# Side-chain requirements of a minibinder for a Corynebacterium DUF218 protein

The target is a DUF218 domain-containing protein from Corynebacterium, and the sequence used here may represent a single domain of it.

Target sequence: MKPEAVVVLGAAQYDGRPSRILRARLEEALRVPAECPIVTVGGKLPGDRFTEAEVGKTYLDDALQQESGGGARRRPPRNVYAVTNGSDTRGSLEAVREAHPFRNVVIVTDPLHRLRTYLIARELGFSARVVGVKDFTYTPQQAAWWRYLAHEGGGMVVLAAGHVFSAETARKLRSFLHYIEGWFRPSRKLRHTQLRKKS

The starting binder is an 88-residue miniprotein: SEAARLFPSERDLEAFKARLRRAMEEARGDREAAEAAFERLKRRYGEERGLRFSEPVRNIFVQAALRPANPFEDDGAIDDIEDELVRQ

The two are predicted to dock like this:
């Protein structure tokens, strides 16, 4: 099934310059094999000149222009749309939903954020596949990896607490747990652990 | 990382990164506090170690402190600061 859009979740930008996190997400979006539009989403802090979405769009437009000039690919220019509001994952996806009719989407974010992003997207009515940046620099051997995992865990608790009064929410959470089992299969973790034991 | 060359030891680099993180956490959401924290960091490390806490470094630190707490983005901002200090 072909997606209607690729959605790039916003991350920090510094006065028109994408952070390393935002840049990695933008680059991953270019690697998704699709012909559909790309949507960058994210607002700005009070007083900033640029939104995250605008910085992302500028980055992608420039990159796509360079590809058409030198690549083996012959494609019409992909449209990149900026949705210039959204201060967190939920708000960003709400903003995309309000601005565009796209519902079958690929969402690009960090690998450890995939889980919470998927759940929020489902709550909002998206048919979403969540793609994590493949050149993610942190591994389970680093404290930063575990700090991020703990942060996402806290967000999951808050999400679950907000749905305590709904049996439908319990079924959605169960479906979510089954979805994440593929990301944390023992075979993948076992392979990584075996490499650590030998080293 | 190449930032390790700017410090006498790995321990000193890690202490610097920990101080950046703590300063961002203490100033979270408060621009005046973030700018004051940046100036204290600039005095401490710029004067003693000759590190150039330029406008790009200030922008990264202040923007990171103003955003909602997110350990991955905070770690990323610290890495972006290290990269900028190395480039200078």
């Amino acid at each position: 099934m072909k997606p209607e859009a690729v959605v790039v979740l916003g991350a920090a930008q510094y006065d028109g310059r994408p952070s390393r996190i935002l840049r990695a997400r933008l680059e991953e979006a270019l690697r998704v094999p699709a012909e559909c539009p790309i949507v960058t989403v994210g607002g700005k802090l009070p007083g900033d000149r640029f939104t995250e979405a605008e910085v992302g769009k500028t980055y992608l437009d420039d990159a796509l222009q360079q590809e058409s000039g030198g690549g083996a690919r012959r494609r019409p220019p992909r449209n990149v749309y900026a949705v210039t509001n959204g201060s967190d994952t939920r708000g960003s996806l709400e903003a995309v939903r309000e601005a565009h009719p796209f519902r079958n989407v690929v969402i690009v974010t960090d690998p450890l954020h995939r889980l919470r992003t998927y759940l929020i997207a489902r709550e909002l009515g998206f048919s979403a596949r969540v793609v994590g940046v493949k050149d993610f620099t942190y591994t389970p051997q680093q404290a930063a990896w575990w700090r991020y995992l703990a942060h996402e865990g806290g967000g999951m608790v808050v999400l679950a607490a907000g749905h305590v009064f709904s049996a439908e929410t319990a079924r959605k959470l169960r479906s979510f747990l089954h979805y994440i089992e593929g990301w944390f299969r023992p075979s993948r973790k076992l392979r990584h652990t075996q490499l650590r034991k030998k080293s | 990382s190449e930032a390790a060359r700017l410090f006498p030891s790995e321990r000193d680099l890690e202490a610097f990164k920990a101080r950046l993180r703590r300063a961002m956490e203490e100033a979270r959401g408060d621009r005046e506090a973030a700018e004051a924290a940046f100036e204290r960091l600039k005095r401490r490390y710029g004067e003693e170690r000759g590190l150039r806490f330029s406008e790009p470094v200030r922008n990264i630190f202040v923007q990171a402190a103003l955003r909602p707490a997110n350990p991955f983005e905070d770690d990323g901002a610290i890495d972006d600061i290290e990269d900028e200090l190395v480039r200078q």

The site spans both loops and helices of the target. It presents basic side chains (R17, R20, R147, R185, R191), acidic ones (D48, E52, D110), and aromatic or aliphatic ones (Y14, I21, L45, F136, Y138, Y148).

All structures and effects on binding are computed, and none has been tested experimentally. Each step applies one or more mutations to the parent, meaning the best binder found up to that point.

## 1. R21E

Binder R21, in helix 2, lies near the similarly charged target R147. The R21E form is predicted to grip the target less tightly than the parent. The glutamate finds no steady partner, the binder shifts, and its F72 loses contact with target I21 and Y148. This lost packing may outweigh any relief of repulsion.

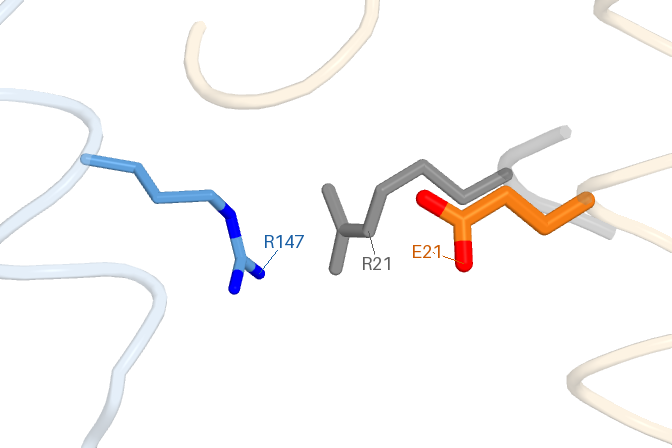
R21E beside target R147, with the old side chain in gray, the new one in orange and the target residue in blue. Here and below, any dashes link polar atoms that lie close in one sampled model; the text counts only contacts that most of the models share.

## 2. I60L/A69G/F72E

Binder I60, in helix 4, rests on target Y14, while loop residue A69 has no lasting contact. F72, in helix 5, nestles among target I21, D110, F136, Y138 and Y148. The binder bearing I60L/A69G/F72E is expected to engage the target less tightly than the parent does. L60 keeps its contact, but E72 reaches only target Y148 and H151, hydrogen bonding to the latter. Vacating a largely nonpolar pocket is a plausible cause, although F72E is not tested alone.

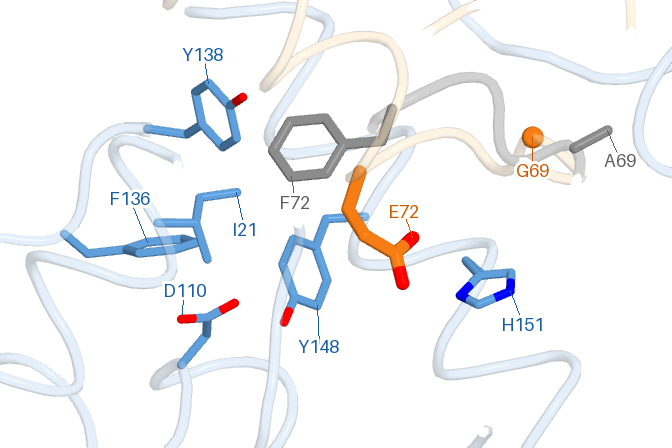
F72E and A69G with target I21, D110, F136, Y138, Y148 and H151.

## 3. I60L/Q63V/E84K

In binder helix 4, I60 and Q63 both lie against target Y14, and Q63 hydrogen bonds to target D48. E84, in helix 5, pairs with target R17. I60L/Q63V/E84K is likely a major setback. L60 and V63 still touch the tyrosine, but the valine trades the hydrogen bond for packing on target L45, and K84 brings positive charge toward R17. Binder D80 also parts from Y14. These polar changes probably share the blame.

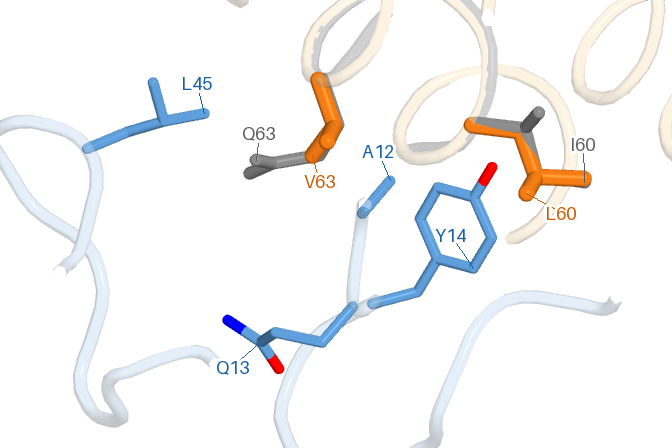
Q63V and I60L with target A12, Q13, Y14 and L45, the old binder overlaid on the new pose.

## 4. R67I/P71E/R87Q

Binder loop residue R67 touches target A12 and L45 and forms a salt bridge with E52. In binder helix 5, P71 meets target R147 and H151, and R87 lies near target R17. Once R67I/P71E/R87Q is made, the binder is predicted to grip far more loosely than the parent. In the shifted pose, I67 retains only A12, and neither E71 nor Q87 holds a contact. Loss of the salt bridge and of the proline's packing may both contribute.

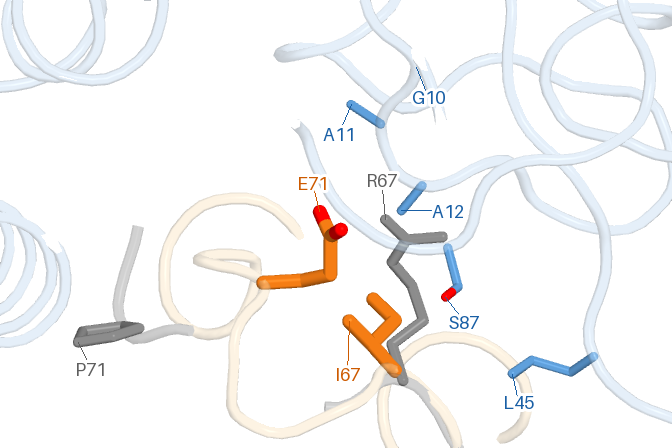
P71E and R67I with target A11, A12 and L45, the old binder overlaid on the new pose.

## 5. D80A

Binder D80, in helix 5, lies against target Y14 and R20, hydrogen bonding to the tyrosine and to the arginine's backbone while pairing with its charge. The D80A form is computed to hold the target far less tightly. The pose moves, and alanine preserves only the packing against Y14. The carboxylate therefore appears to be an anchor that a methyl group cannot replace.

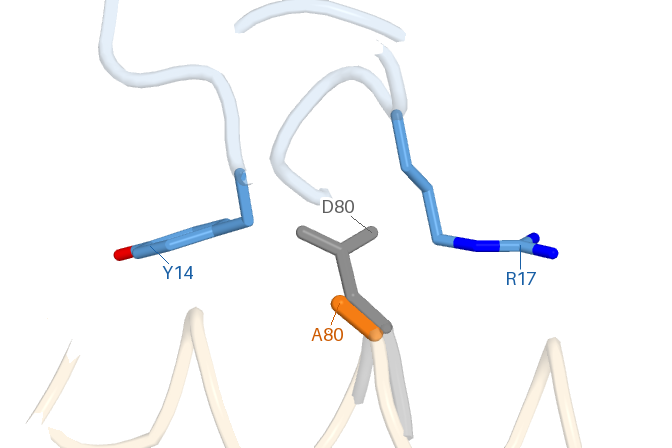
D80A with target Y14 and R17, the old binder overlaid on the new pose.

## 6. I60D/P71W/D75G

Binder I60 touches target Y14, and P71 touches target R147 and H151. D75, in helix 5, sits against target A144 and forms a salt bridge with R147. The binder bearing I60D/P71W/D75G is modelled as engaging less tightly than the parent. In an altered pose, D60 pairs with target R17 and W71 spreads over target R147, R185 and P186, but G75 only grazes target Y138. The new contacts may fail to compensate for losing the aspartate at 75, particularly as glycine tends to destabilize helices.

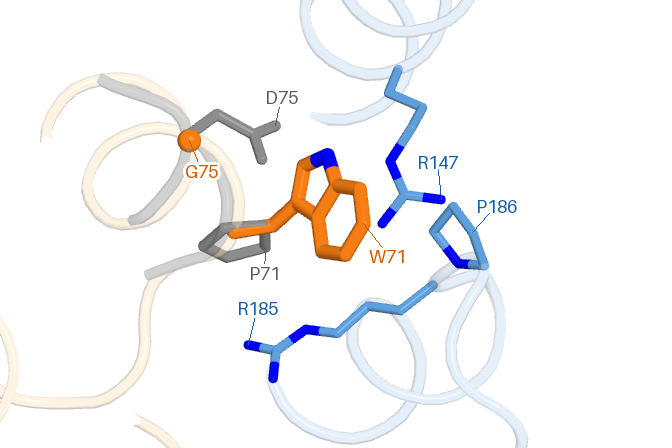
P71W and D75G with target R147, R185 and P186, the old binder overlaid on the new pose.

## 7. D75P

Here binder D75, the partner of target A144 and R147, changes alone. D75P is likely a large setback. Proline lies against target Y138 and A144 but cannot pair with R147. The missing charge is a probable cause, and proline may also strain the helix.

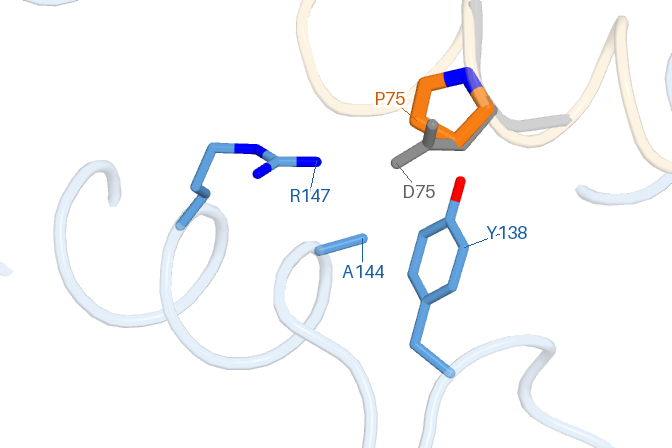
D75P with target Y138, A144 and R147, the old binder overlaid on the new pose.

## 8. E26F

Binder E26, in helix 2, has no persistent contact with the target. Once E26F is made, the binder is expected to grip more tightly than the parent, and the mutation is carried forward. F26 has no steady partner in this model either, so the contacts do not explain the gain.

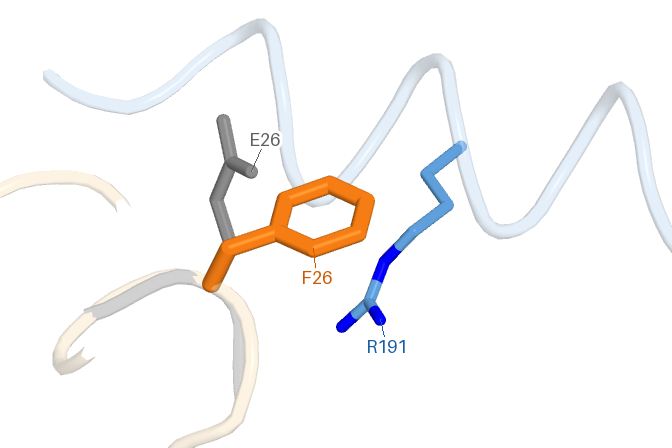
E26F with target R191, the old binder overlaid on the new pose.

## 9. E25M

The adjacent binder residue, E25, also lacks a stable contact. The E25M form is predicted to grip about as tightly as the parent and is not retained. The pose shifts and methionine settles against target R185, but packing on a flexible, charged side chain seems to bring little net benefit.

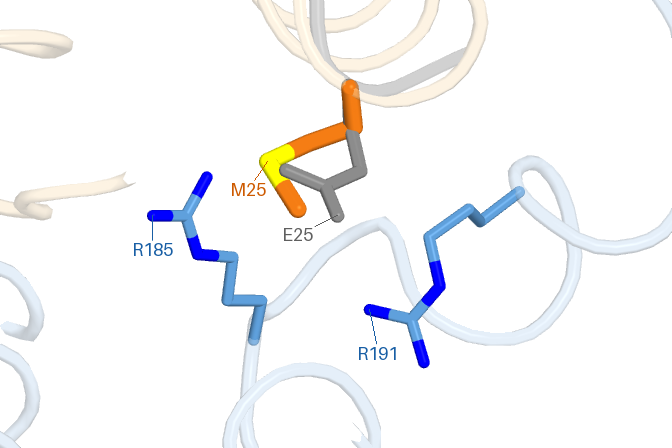
E25M with target R185 and R191, the old binder overlaid on the new pose.

## 10. D75W

In the E26F parent, binder D75 touches target Y138 and A144 and pairs with R147. The binder bearing D75W is computed to engage the target far less tightly. The new residue keeps the packing, and its backbone hydrogen bonds to Y138, but the salt bridge is gone. Glycine, proline and tryptophan all share this loss, which suggests that the position needs its charge.

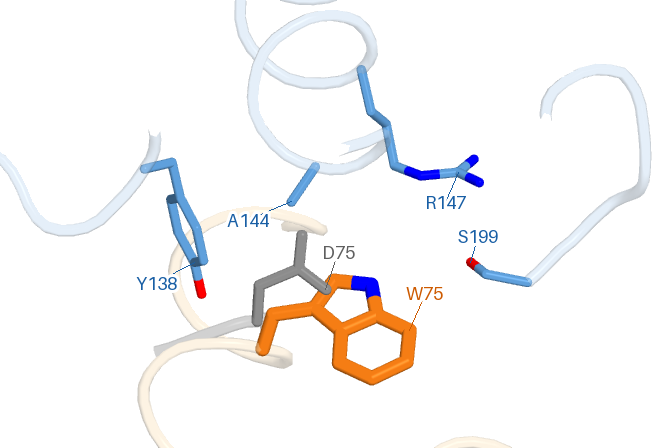
D75W with target Y138, A144 and R147.

## 11. R58A

Binder R58, in helix 4, makes no lasting contact with the target. R58A is likely an improvement, and it joins E26F in the parent. Alanine makes no contact either, but the binder resettles: R67 reaches target A11, P71 and D75 reach target Y148, and D79 loses hydrogen bonds to target R20 and Y138. Any benefit appears indirect, and these mixed changes offer no clear reason for it.

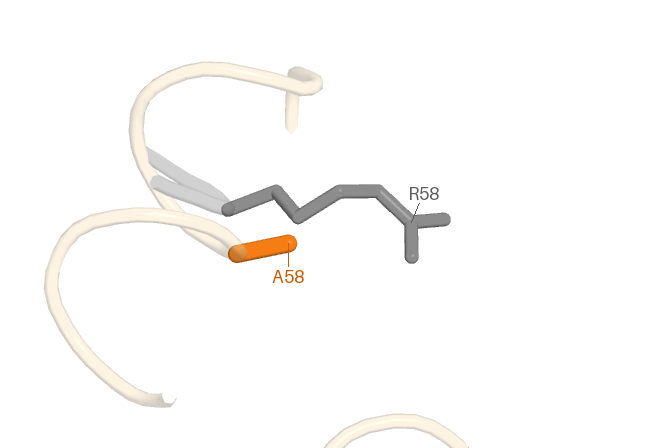
R58A, with no target residue near enough to be drawn.

## 12. D83R

Binder D83, in helix 5, forms a salt bridge with target R20. Once D83R is made, the binder is expected to hold the target more loosely than the parent does. The pose shifts, and the new arginine lies against R20, probably replacing attraction with repulsion.

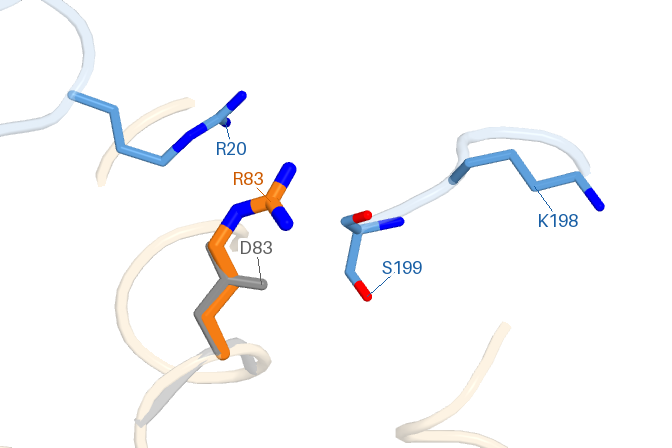
D83R with target R20, K198 and S199, the old binder overlaid on the new pose.

## 13. Q63E

Binder Q63 rests on target Y14 and hydrogen bonds to target D48. The Q63E form is predicted to grip less tightly than the parent. Glutamate preserves the packing, but it cannot donate the hydrogen bond and places negative charge beside D48, a likely penalty in this setting.

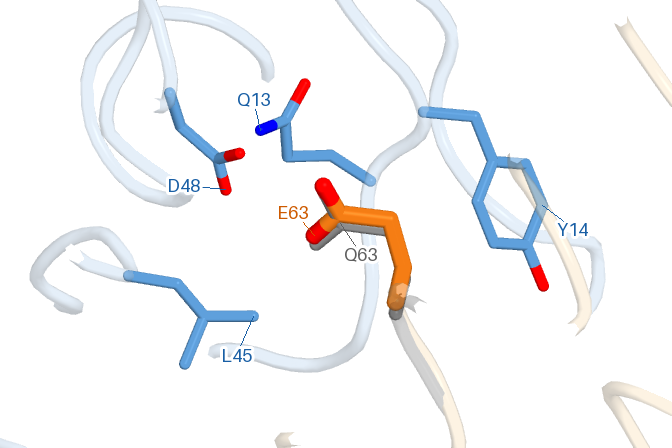
Q63E with target Q13, Y14, L45 and D48.

## 14. I60L/F72E/E73S

Binder I60 touches target Y14, F72 fills the aromatic pocket, and its helix 5 neighbour E73 lies against target I21. The binder bearing I60L/F72E/E73S is modelled as engaging far less tightly than the parent. L60 stays on Y14 as the pose moves, while S73 has no steady partner. E72 touches target Y148 and pairs with target R25, but also approaches the acidic D110. As in step 2, a carboxylate seems a poor substitute for the ring, though the other mutations may contribute.

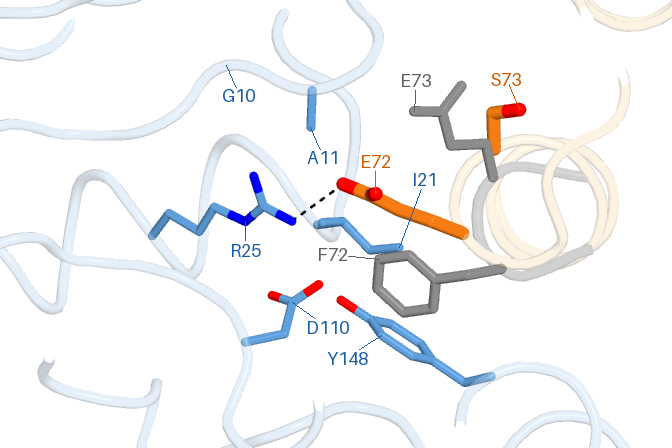
F72E and E73S with target I21, R25, D110 and Y148, the old binder overlaid on the new pose.

## 15. A58R/Q63E/G76A

Binder A58 has no steady contact, Q63 meets target Y14 and D48, and G76, in helix 5, just brushes target I21. A58R/Q63E/G76A is likely an improvement and becomes the parent, undoing R58A. R58 remains without a partner, A76 lightly touches target R20, I21 and Y138, and E63 lies on target Y14 and L45, still near D48.

In the shifted pose, binder R31 forms a salt bridge with D48, which may soften the repulsion from E63. Alanine may also steady helix 5. Since the changes at 58 and 63 each look unfavorable alone, G76A is a tempting explanation, but no variant separates it from the combination.

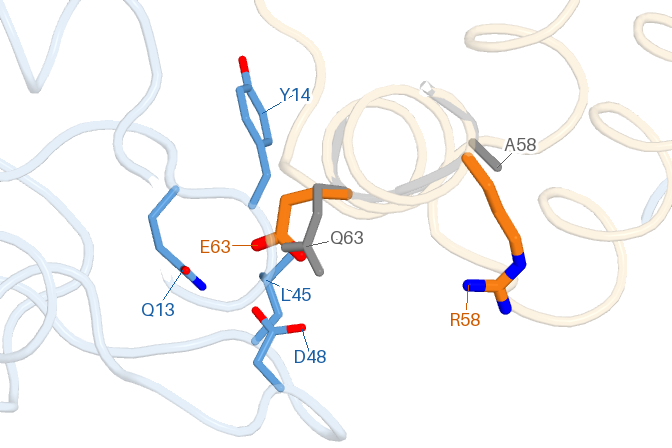
Q63E and A58R with target Q13, Y14, L45 and D48, the old binder overlaid on the new pose.

## 16. E25L/D30L/E84L

In this parent, binder E25 pairs with target R185 and E84 with target R17, while binder loop residue D30 has no lasting contact. Once E25L/D30L/E84L is made, the binder is predicted to grip far more loosely. No reliable placement on the target emerges, so new contacts cannot be described. Removing the salt bridges and exposing leucines could both be harmful.

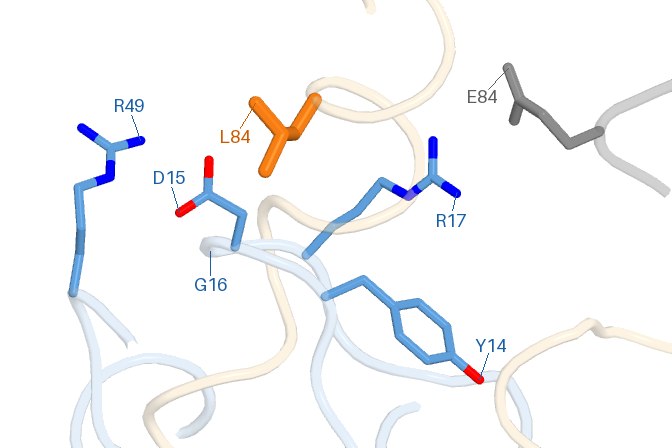
E84L with target Y14, D15, R17 and R49, the variant overlaid on the parent's pose.

## The resulting design and the preferences of the site

The best design comes from step 15 and differs from the start by E26F/Q63E/G76A. It is predicted to bind far better than the starting binder, and its interface is modelled with confidence.

Final sequence: SEAARLFPSERDLEAFKARLRRAMEFARGDREAAEAAFERLKRRYGEERGLRFSEPVRNIFVEAALRPANPFEDDAAIDDIEDELVRQ

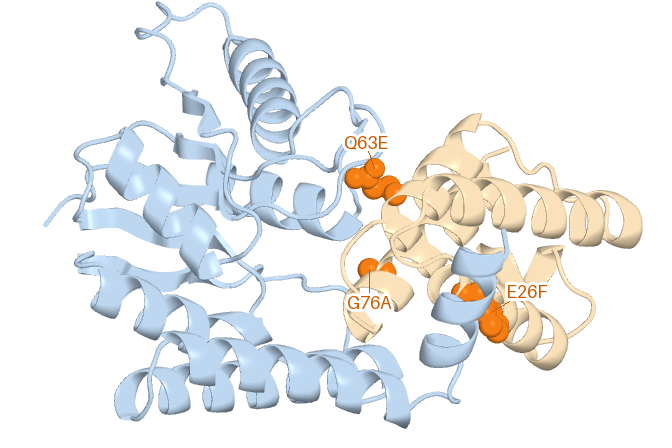
The final complex, with the target in pale blue, the binder in pale orange and the side chains that differ from the start as orange spheres.

The predictions favor an acidic face on binder helix 5, matched to the target's arginines. Single mutations support D75 opposite target R147, D80 at target Y14 and R20, and D83 opposite R20. Binder D79 and E84 extend the pattern to target R20 and R17, respectively, although neither is tested alone. Combined mutations suggest keeping an aromatic ring at binder position 72, in the pocket lined by target I21, F136, Y138 and Y148. They are also consistent with retaining binder P71 against target R147, a nonpolar residue at 60 on target Y14, and binder R67 paired with target E52.

At the periphery, the models favor phenylalanine at binder position 26, which lies against target R191 and L195 in the final complex. Alanine at 76 and glutamate at 63 are supported only in combination, in a pose where binder R31 pairs with target D48. Otherwise, glutamine is preferred at 63. The predictions disfavor removing or reversing the interfacial charges at 75, 80 and 83, and probably placing an acid in the aromatic pocket. They also caution against reversing a charge, as at binder R21, simply because it lies near a like charge on the target.